# Fitting a helical minibinder to chorismate mutase

An arginine-rich surface poses a chemical puzzle: each arginine ends in a charge that attracts carboxylates, yet its stem and flat tip can also pack against nonpolar groups. This site on an Acidobacteriota chorismate mutase mixed such residues with acids and hydrophobic loops, and a 93-residue, three-helix minibinder had to accommodate them all. All structures and outcomes here came from prediction, with nothing measured at the bench.

Target sequence: MNIEYWRTEIDELDRELLRLVNRRARLAMKVGALKRAAGLPCCDPERERAVLRDLQNANAGPLNGRAVNKIFRRIIRESRDMETKMLVGEEERVGTDNAASRVAIKGDALAPLVGPHEVLL

Starting binder: GREIERRLFAELNRLKRRIVDVAKEIYAAKKGGASKEEILALYDEYDARIDQFLAFYDNQFAKYFLQQGVNVQAFDDSNIDFLYALDAFILSA

Predicted complex (target, then binder):
Amino acid sequence: MNIEYWRTEIDELDRELLRLVNRRARLAMKVGALKRAAGLPCCDPERERAVLRDLQNANAGPLNGRAVNKIFRRIIRESRDMETKMLVGEEERVGTDNAASRVAIKGDALAPLVGPHEVLL
Amino acid sequence: GREIERRLFAELNRLKRRIVDVAKEIYAAKKGGASKEEILALYDEYDARIDQFLAFYDNQFAKYFLQQGVNVQAFDDSNIDFLYALDAFILSA
Repeated sequence: MNIEYWRTEIDELDRELLRLVNRRARLAMKVGALKRAAGLPCCDPERERAVLRDLQNANAGPLNGRAVNKIFRRIIRESRDMETKMLVGEEERVGTDNAASRVAIKGDALAPLVGPHEVLL
Repeated sequence: GREIERRLFAELNRLKRRIVDVAKEIYAAKKGGASKEEILALYDEYDARIDQFLAFYDNQFAKYFLQQGVNVQAFDDSNIDFLYALDAFILSA
């Protein structure tokens, strides 16, 4: 088999990956819509940690755990960014600020979150 | 060693502050009734600063500590918490 055979196989896989990533984004938007309708918080860092942990546990390689983490962190972030931008303006009409969102930290409390004394070696 | 770590934390925190600055701008713009176009432009800057932060984190900060044998999971978790807290702050507007 030559290089062009393997490149053709990779090209086909890349198209499938793209379809799957877009399907994931659409499903995430459906979940987001249900959360907004139910007054549930849209920001759930524990869910992201669970997704990444489950993928680490399922990873058979050859990508290492660090690579998988970086890839899925990006997929999740791009999907959330797209949804957020689609909702610009709509939040003013719906009043999406629920009780959980009201405990969100104001910007001043978010200045330097990690220092040298927080490194656990 | 300790000087390198101090520089890494200083740069990480500087990049975090740049993200916080634009998050505050988005919040103020939403409260002030800015146009959809103005808010979207600020989100583009927000995304760009997050990209810069994550690139530095992956390629320099985490790489350094991984080379030192340090488990970076706590830093990974802190980044997730930080970015979600900013998202929640902006949405509260």

Each round made swaps in the template, the best binder so far, and was judged against it.

## Round 1

D47S, I50V and L54Y, all in binder helix 2, increased predicted affinity. D47 had formed a salt bridge with target K85 but sat close to target D81, a like charge. S47 hydrogen-bonded to D81 instead, as did binder Y43 in the shifted pose. V50 still packed on target R77, and Y54 on target R73. Relief of repulsion was a plausible cause, though no swap was tested alone. All three entered the template.

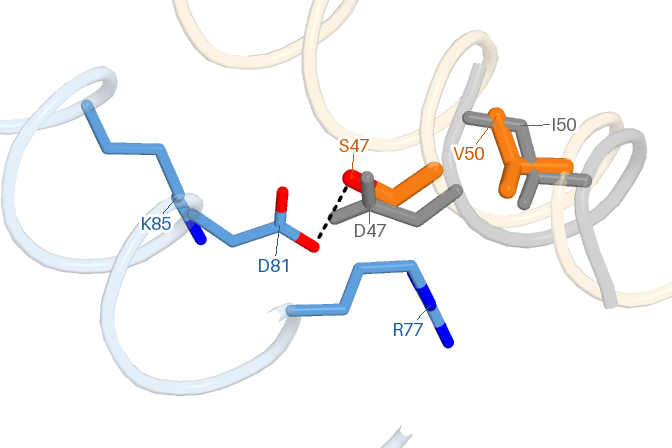
D47S and I50V near target R77, D81 and K85, with old side chains gray, new ones orange and target residues blue. Dashes in these pictures mark polar contacts in a single prediction; the text goes by what most predictions agree on, which may be fewer bonds.

## Round 2

With K16S and F82H, the binder scored about level with the template. K16 had only grazed the target, and F82 had lacked a stable partner. As the pose shifted, S16 hydrogen-bonded to the backbone of target L113, and H82 to that of target A109 and A111. Bonds to an exposed loop may merely replace bonds to water. Neither swap was kept.

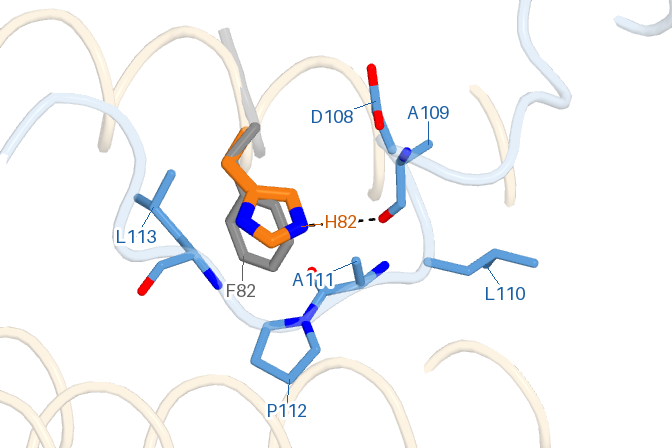
F82H beside target residues D108 through L113.

## Round 3

R6W and Y43E made binding less likely, by the model. Binder position 6 had no lasting contact either way. Y43 had lain against target D81, T84 and K85, whereas E43 retained only packing on K85. Losing the ring and bringing an acid near D81 probably explained the decline, and the template stood.

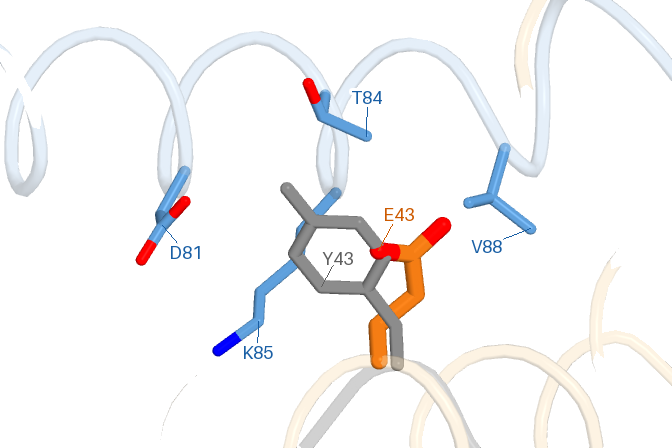
Y43E with target D81, T84, K85 and V88.

## Round 4

L12T, D58N and D76S were predicted to destabilize the complex greatly. Binder D58 had formed salt bridges with target R66 and R73, and binder D76 with R66. N58 kept packing on target K70 and made a backbone hydrogen bond to R66, while S76 lost contact and the pose shifted. Neutralizing these acids seemed the likeliest cost, although T12, which like L12 had no steady target contact, could have affected the fold. The swaps were discarded.

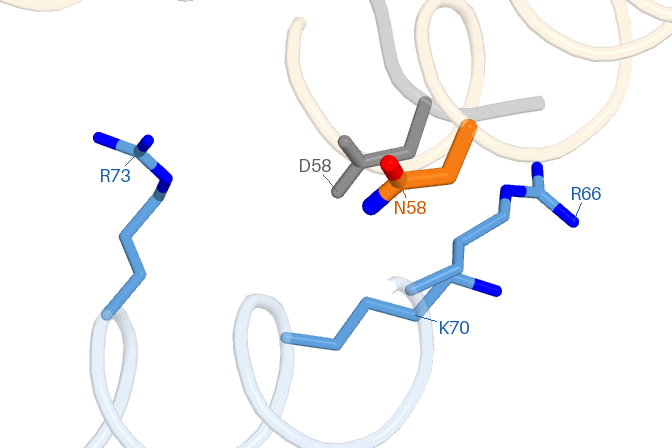
D58N facing target R66, K70 and R73.

## Round 5

Predicted affinity fell sharply with L12R, Y54D and Y84E. Binder Y84 had nestled against target C43, D44, P45, E48 and R80, hydrogen-bonding to E48. In a shifted pose, E84 paired with R80 but crowded the like charge of E48. D54 traded packing on target R73 for a salt bridge, and R12 paired with target E118. The new ion pairs apparently could not replace the aromatic packing, though losing L12 may again have mattered. None was retained.

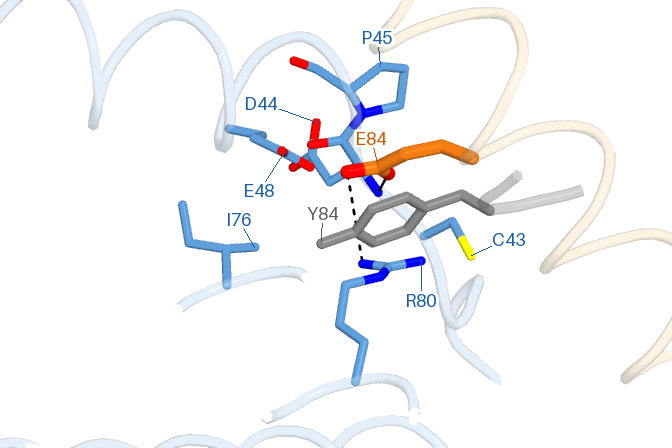
Y84E among target C43, D44, P45, E48, I76 and R80.

## Round 6

R17K and F75Y left predicted affinity essentially unchanged. Neither residue at binder position 17 held a target contact. F75 had brushed target E118 and V119, while Y75 packed on target L113 and hydrogen-bonded to the backbone of G115. As in round 2, a new bond to this loop brought no evident benefit, and the template stayed.

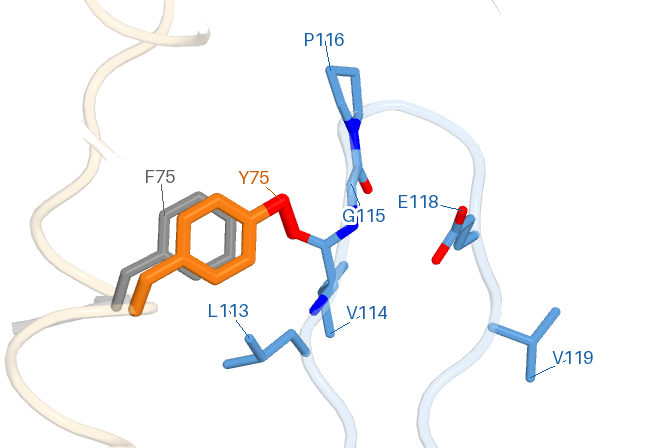
F75Y near target L113, V114, G115, P116, E118 and V119.

## Round 7

A74F and L91S neither stabilized nor destabilized the modelled complex appreciably, and were not kept. Binder A74 had touched target L121 and binder L91 had touched target L87. Both contacts disappeared, with S91 just reaching target C42. The pose shifted, and binder Y43 left target D81 for V88. These contacts therefore looked dispensable.

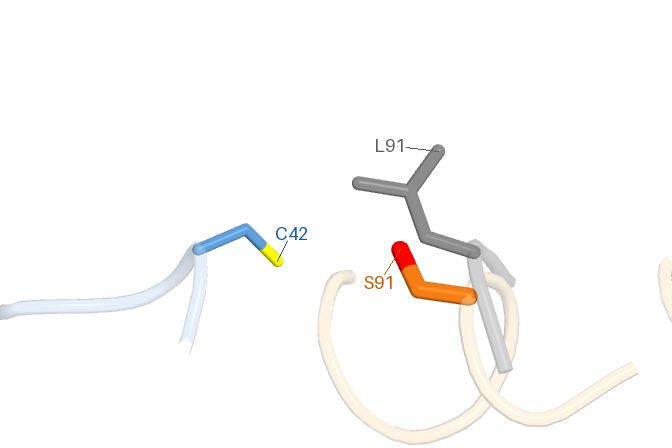
L91S near target C42, with the old binder laid onto the new pose.

## Round 8

After K16A, I39K and I80K, the model found binding about as likely as before. A16 lost a marginal contact, and K39 exchanged packing on target V88 for a hydrogen bond to the backbone of target E90. I80 had packed on target P45, E48 and R49; K80 kept P45 and E48, forming a salt bridge with the latter. Lysine's long stem may have partly stood in for isoleucine. The template was unchanged.

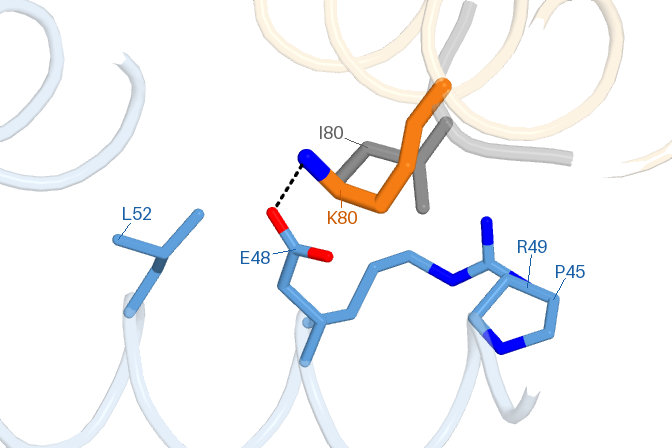
I80K with target P45, E48, R49 and L52.

## Round 9

The binder carrying K16G and V20H scored roughly even with the template and was set aside. G16 made no stable contact, and H20 only skimmed target L110, on which V20 had packed. Despite a shift in pose, this part of binder helix 1 seemed undemanding: position 16 had now tolerated serine, alanine and glycine.

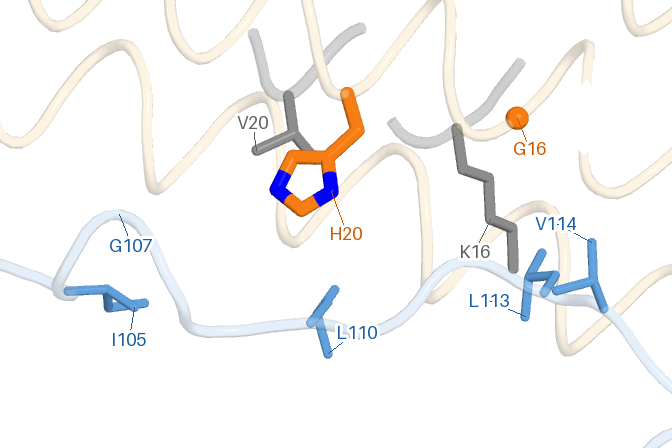
V20H and K16G near target I105, G107, L110, L113 and V114.

## Round 10

Y46K and A74E were predicted to stabilize the complex. Neither new side chain had a steady target contact, and A74's packing on target L121 was lost. Elsewhere, binder K36 moved from target G89 to V88, and binder Y43 from target D81 to V88. The same Y43 exchange had accompanied no gain in round 7, so the contacts did not explain this result. Both swaps joined the template.

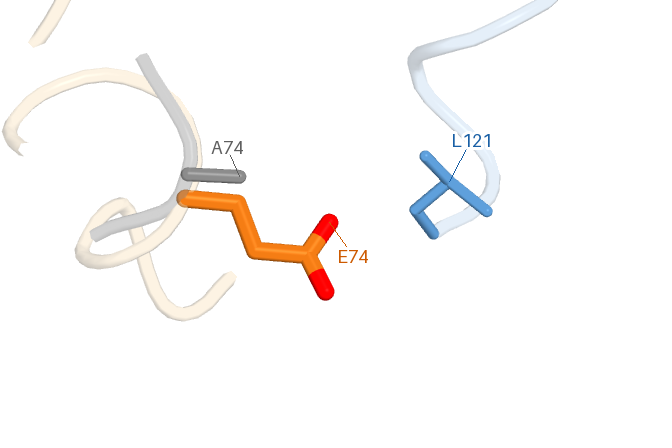
A74E near target L121.

## Round 11

Predicted affinity held about steady with K24Q and A88G. Binder K24 had been in faint contact with target G107 and A109, which Q24 no longer reached. Removing the methyl group of binder A88 loosened its packing on target C43. Both contacts appeared minor, and neither swap was carried forward.

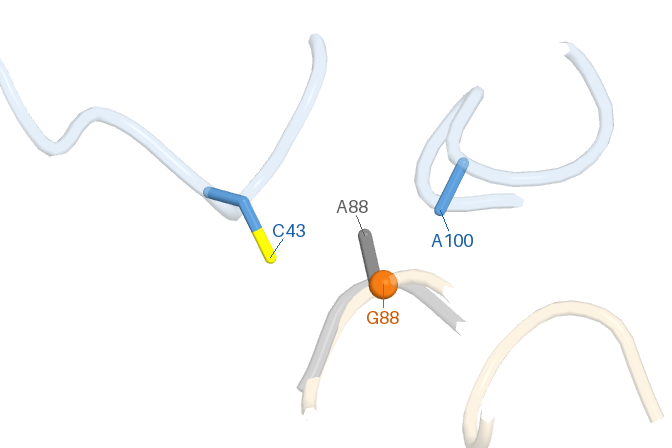
A88G with target C43 and A100.

## Round 12

L40V and F89L made the binder no more or less likely to bind, by the model. V40 packed on target K85 and V88 just as L40 had, suggesting that a smaller hydrophobe sufficed. L89 gave up F89's contact with target I105, while the pose shifted and binder Y43 picked up K85. The template remained in place.

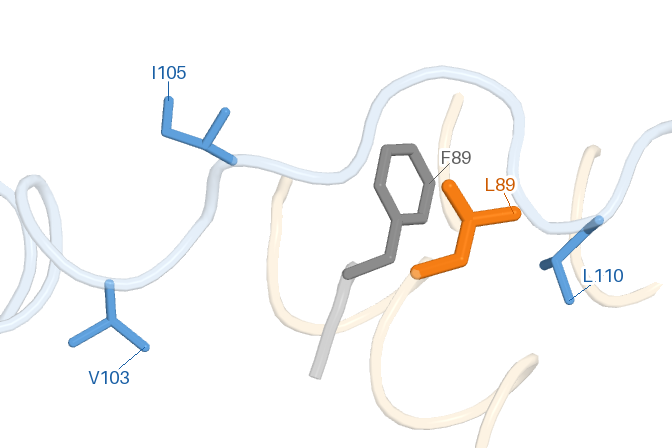
F89L near target V103, I105 and L110.

## Round 13

Q73Y and D77W scored far below the template. Binder D77 had packed on target R49 and formed a salt bridge with target R53, while Q73 had lightly touched target R53 and Q56. The variant adopted a different pose, with W77 on target G115 and H117 and Y73 on target R66 and N69. Lost charge pairing, added bulk or both may have displaced helix 3. The pair was rejected.

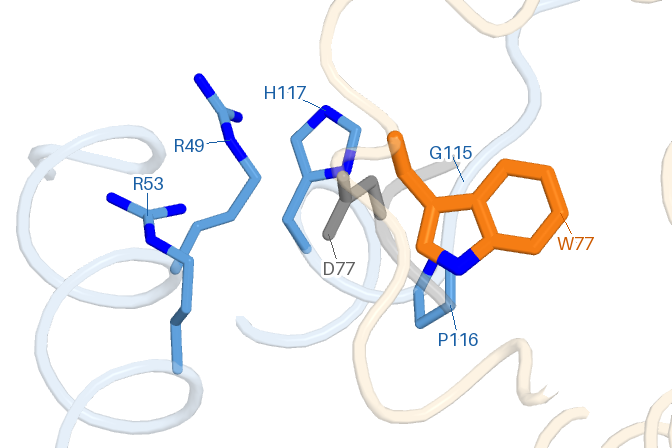
D77W with target R49, R53, G115, P116 and H117.

## Round 14

K24Q and V50T had little effect on predicted affinity and were not adopted. Q24 now grazed target I105 rather than G107 and A109. T50 packed on target R77, as valine and isoleucine had. All three branch at the beta carbon, so shape may have mattered more than polarity at binder position 50.

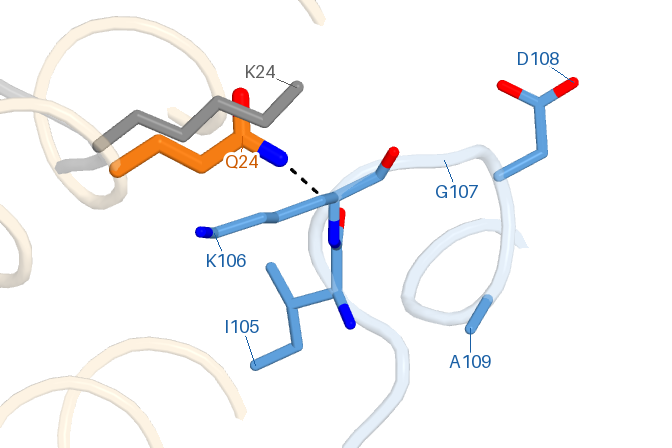
K24Q beside target residues I105 through A109.

## Round 15

N13F, D51Y and S78Y decreased predicted affinity. In a shifted pose, F13 extended N13's packing from target L113 to V114, and Y78 lay on target G115 and P116, whereas S78 had only brushed P112. Y51, however, replaced D51's salt bridges to target R74 and R77 with packing on R74. Extra loop contact probably failed to repay that loss, and the template was retained.

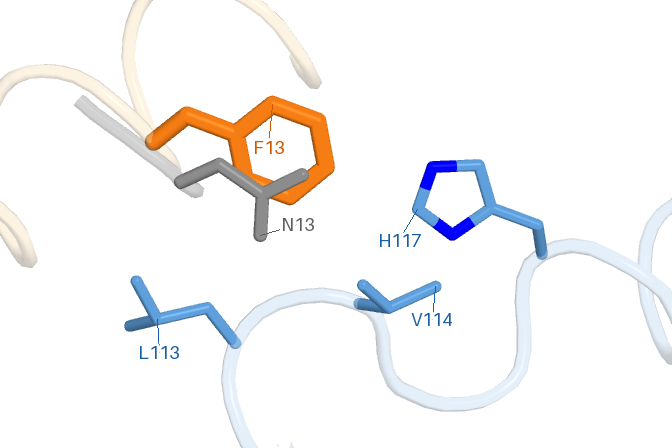
N13F near target L113, V114 and H117.

## Round 16

With F9N, L40D and A62Q, the model rated binding much less likely. Binder F9 had rested on target V114 and P116, but N9 scarcely reached target H117. D40 gained a salt bridge with target K85 and lost packing on V88; as the pose shifted, binder D44 lost its own bridge to K85. Position 62 stayed marginal to target R66. Stripping hydrophobes from two separate patches was the probable cause, and the swaps were dropped.

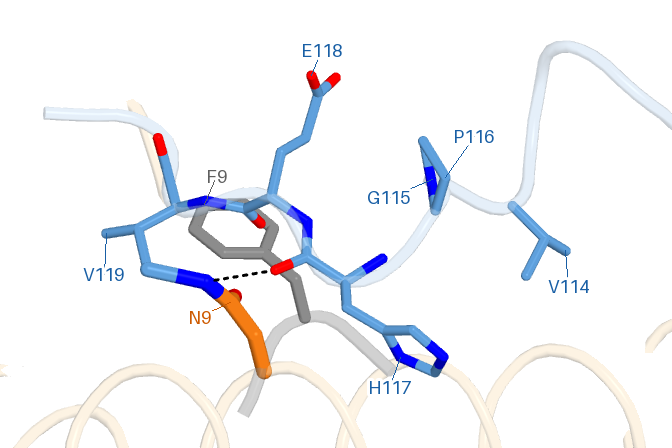
F9N beside target residues V114 through V119.

## What the target asked of a binder

The best design was the round 10 template, carrying Y46K, D47S, I50V, L54Y and A74E. It scored far above the start, with a confidently predicted interface.

Final binder: GREIERRLFAELNRLKRRIVDVAKEIYAAKKGGASKEEILALYDEKSARVDQFYAFYDNQFAKYFLQQGVNVQEFDDSNIDFLYALDAFILSA

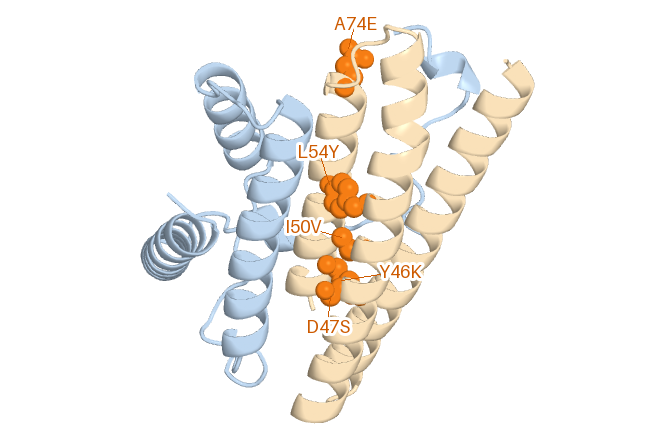
The whole final complex, with the target pale blue, the binder pale orange and side chains that differ from the start as orange spheres.

The predictions favored binder acids facing the target's arginines: D51 at R74 and R77, D58 at R66 and R73, D76 at R66, and D77 at R53. Binder D44, D81 and D87 also paired with target K85, R49 and R80, respectively, but were never swapped.

Among these charges, the predictions favored packing: binder Y84 at target P45 and E48, Y43 at T84 and V88, Y54 along R73, and F9 on V114 and P116. Binder position 40 suited leucine or valine, position 50 a compact branched residue, and position 47 a small neutral one. Because swaps came in groups, these assignments remained inferences.

By the model, the things to avoid were removing the acids that faced arginines, placing acids beside target E48 or D81, and trading aromatic or hydrophobic packing for a new salt bridge. Extra contacts with the target loop from A109 to G115 brought no predicted gain.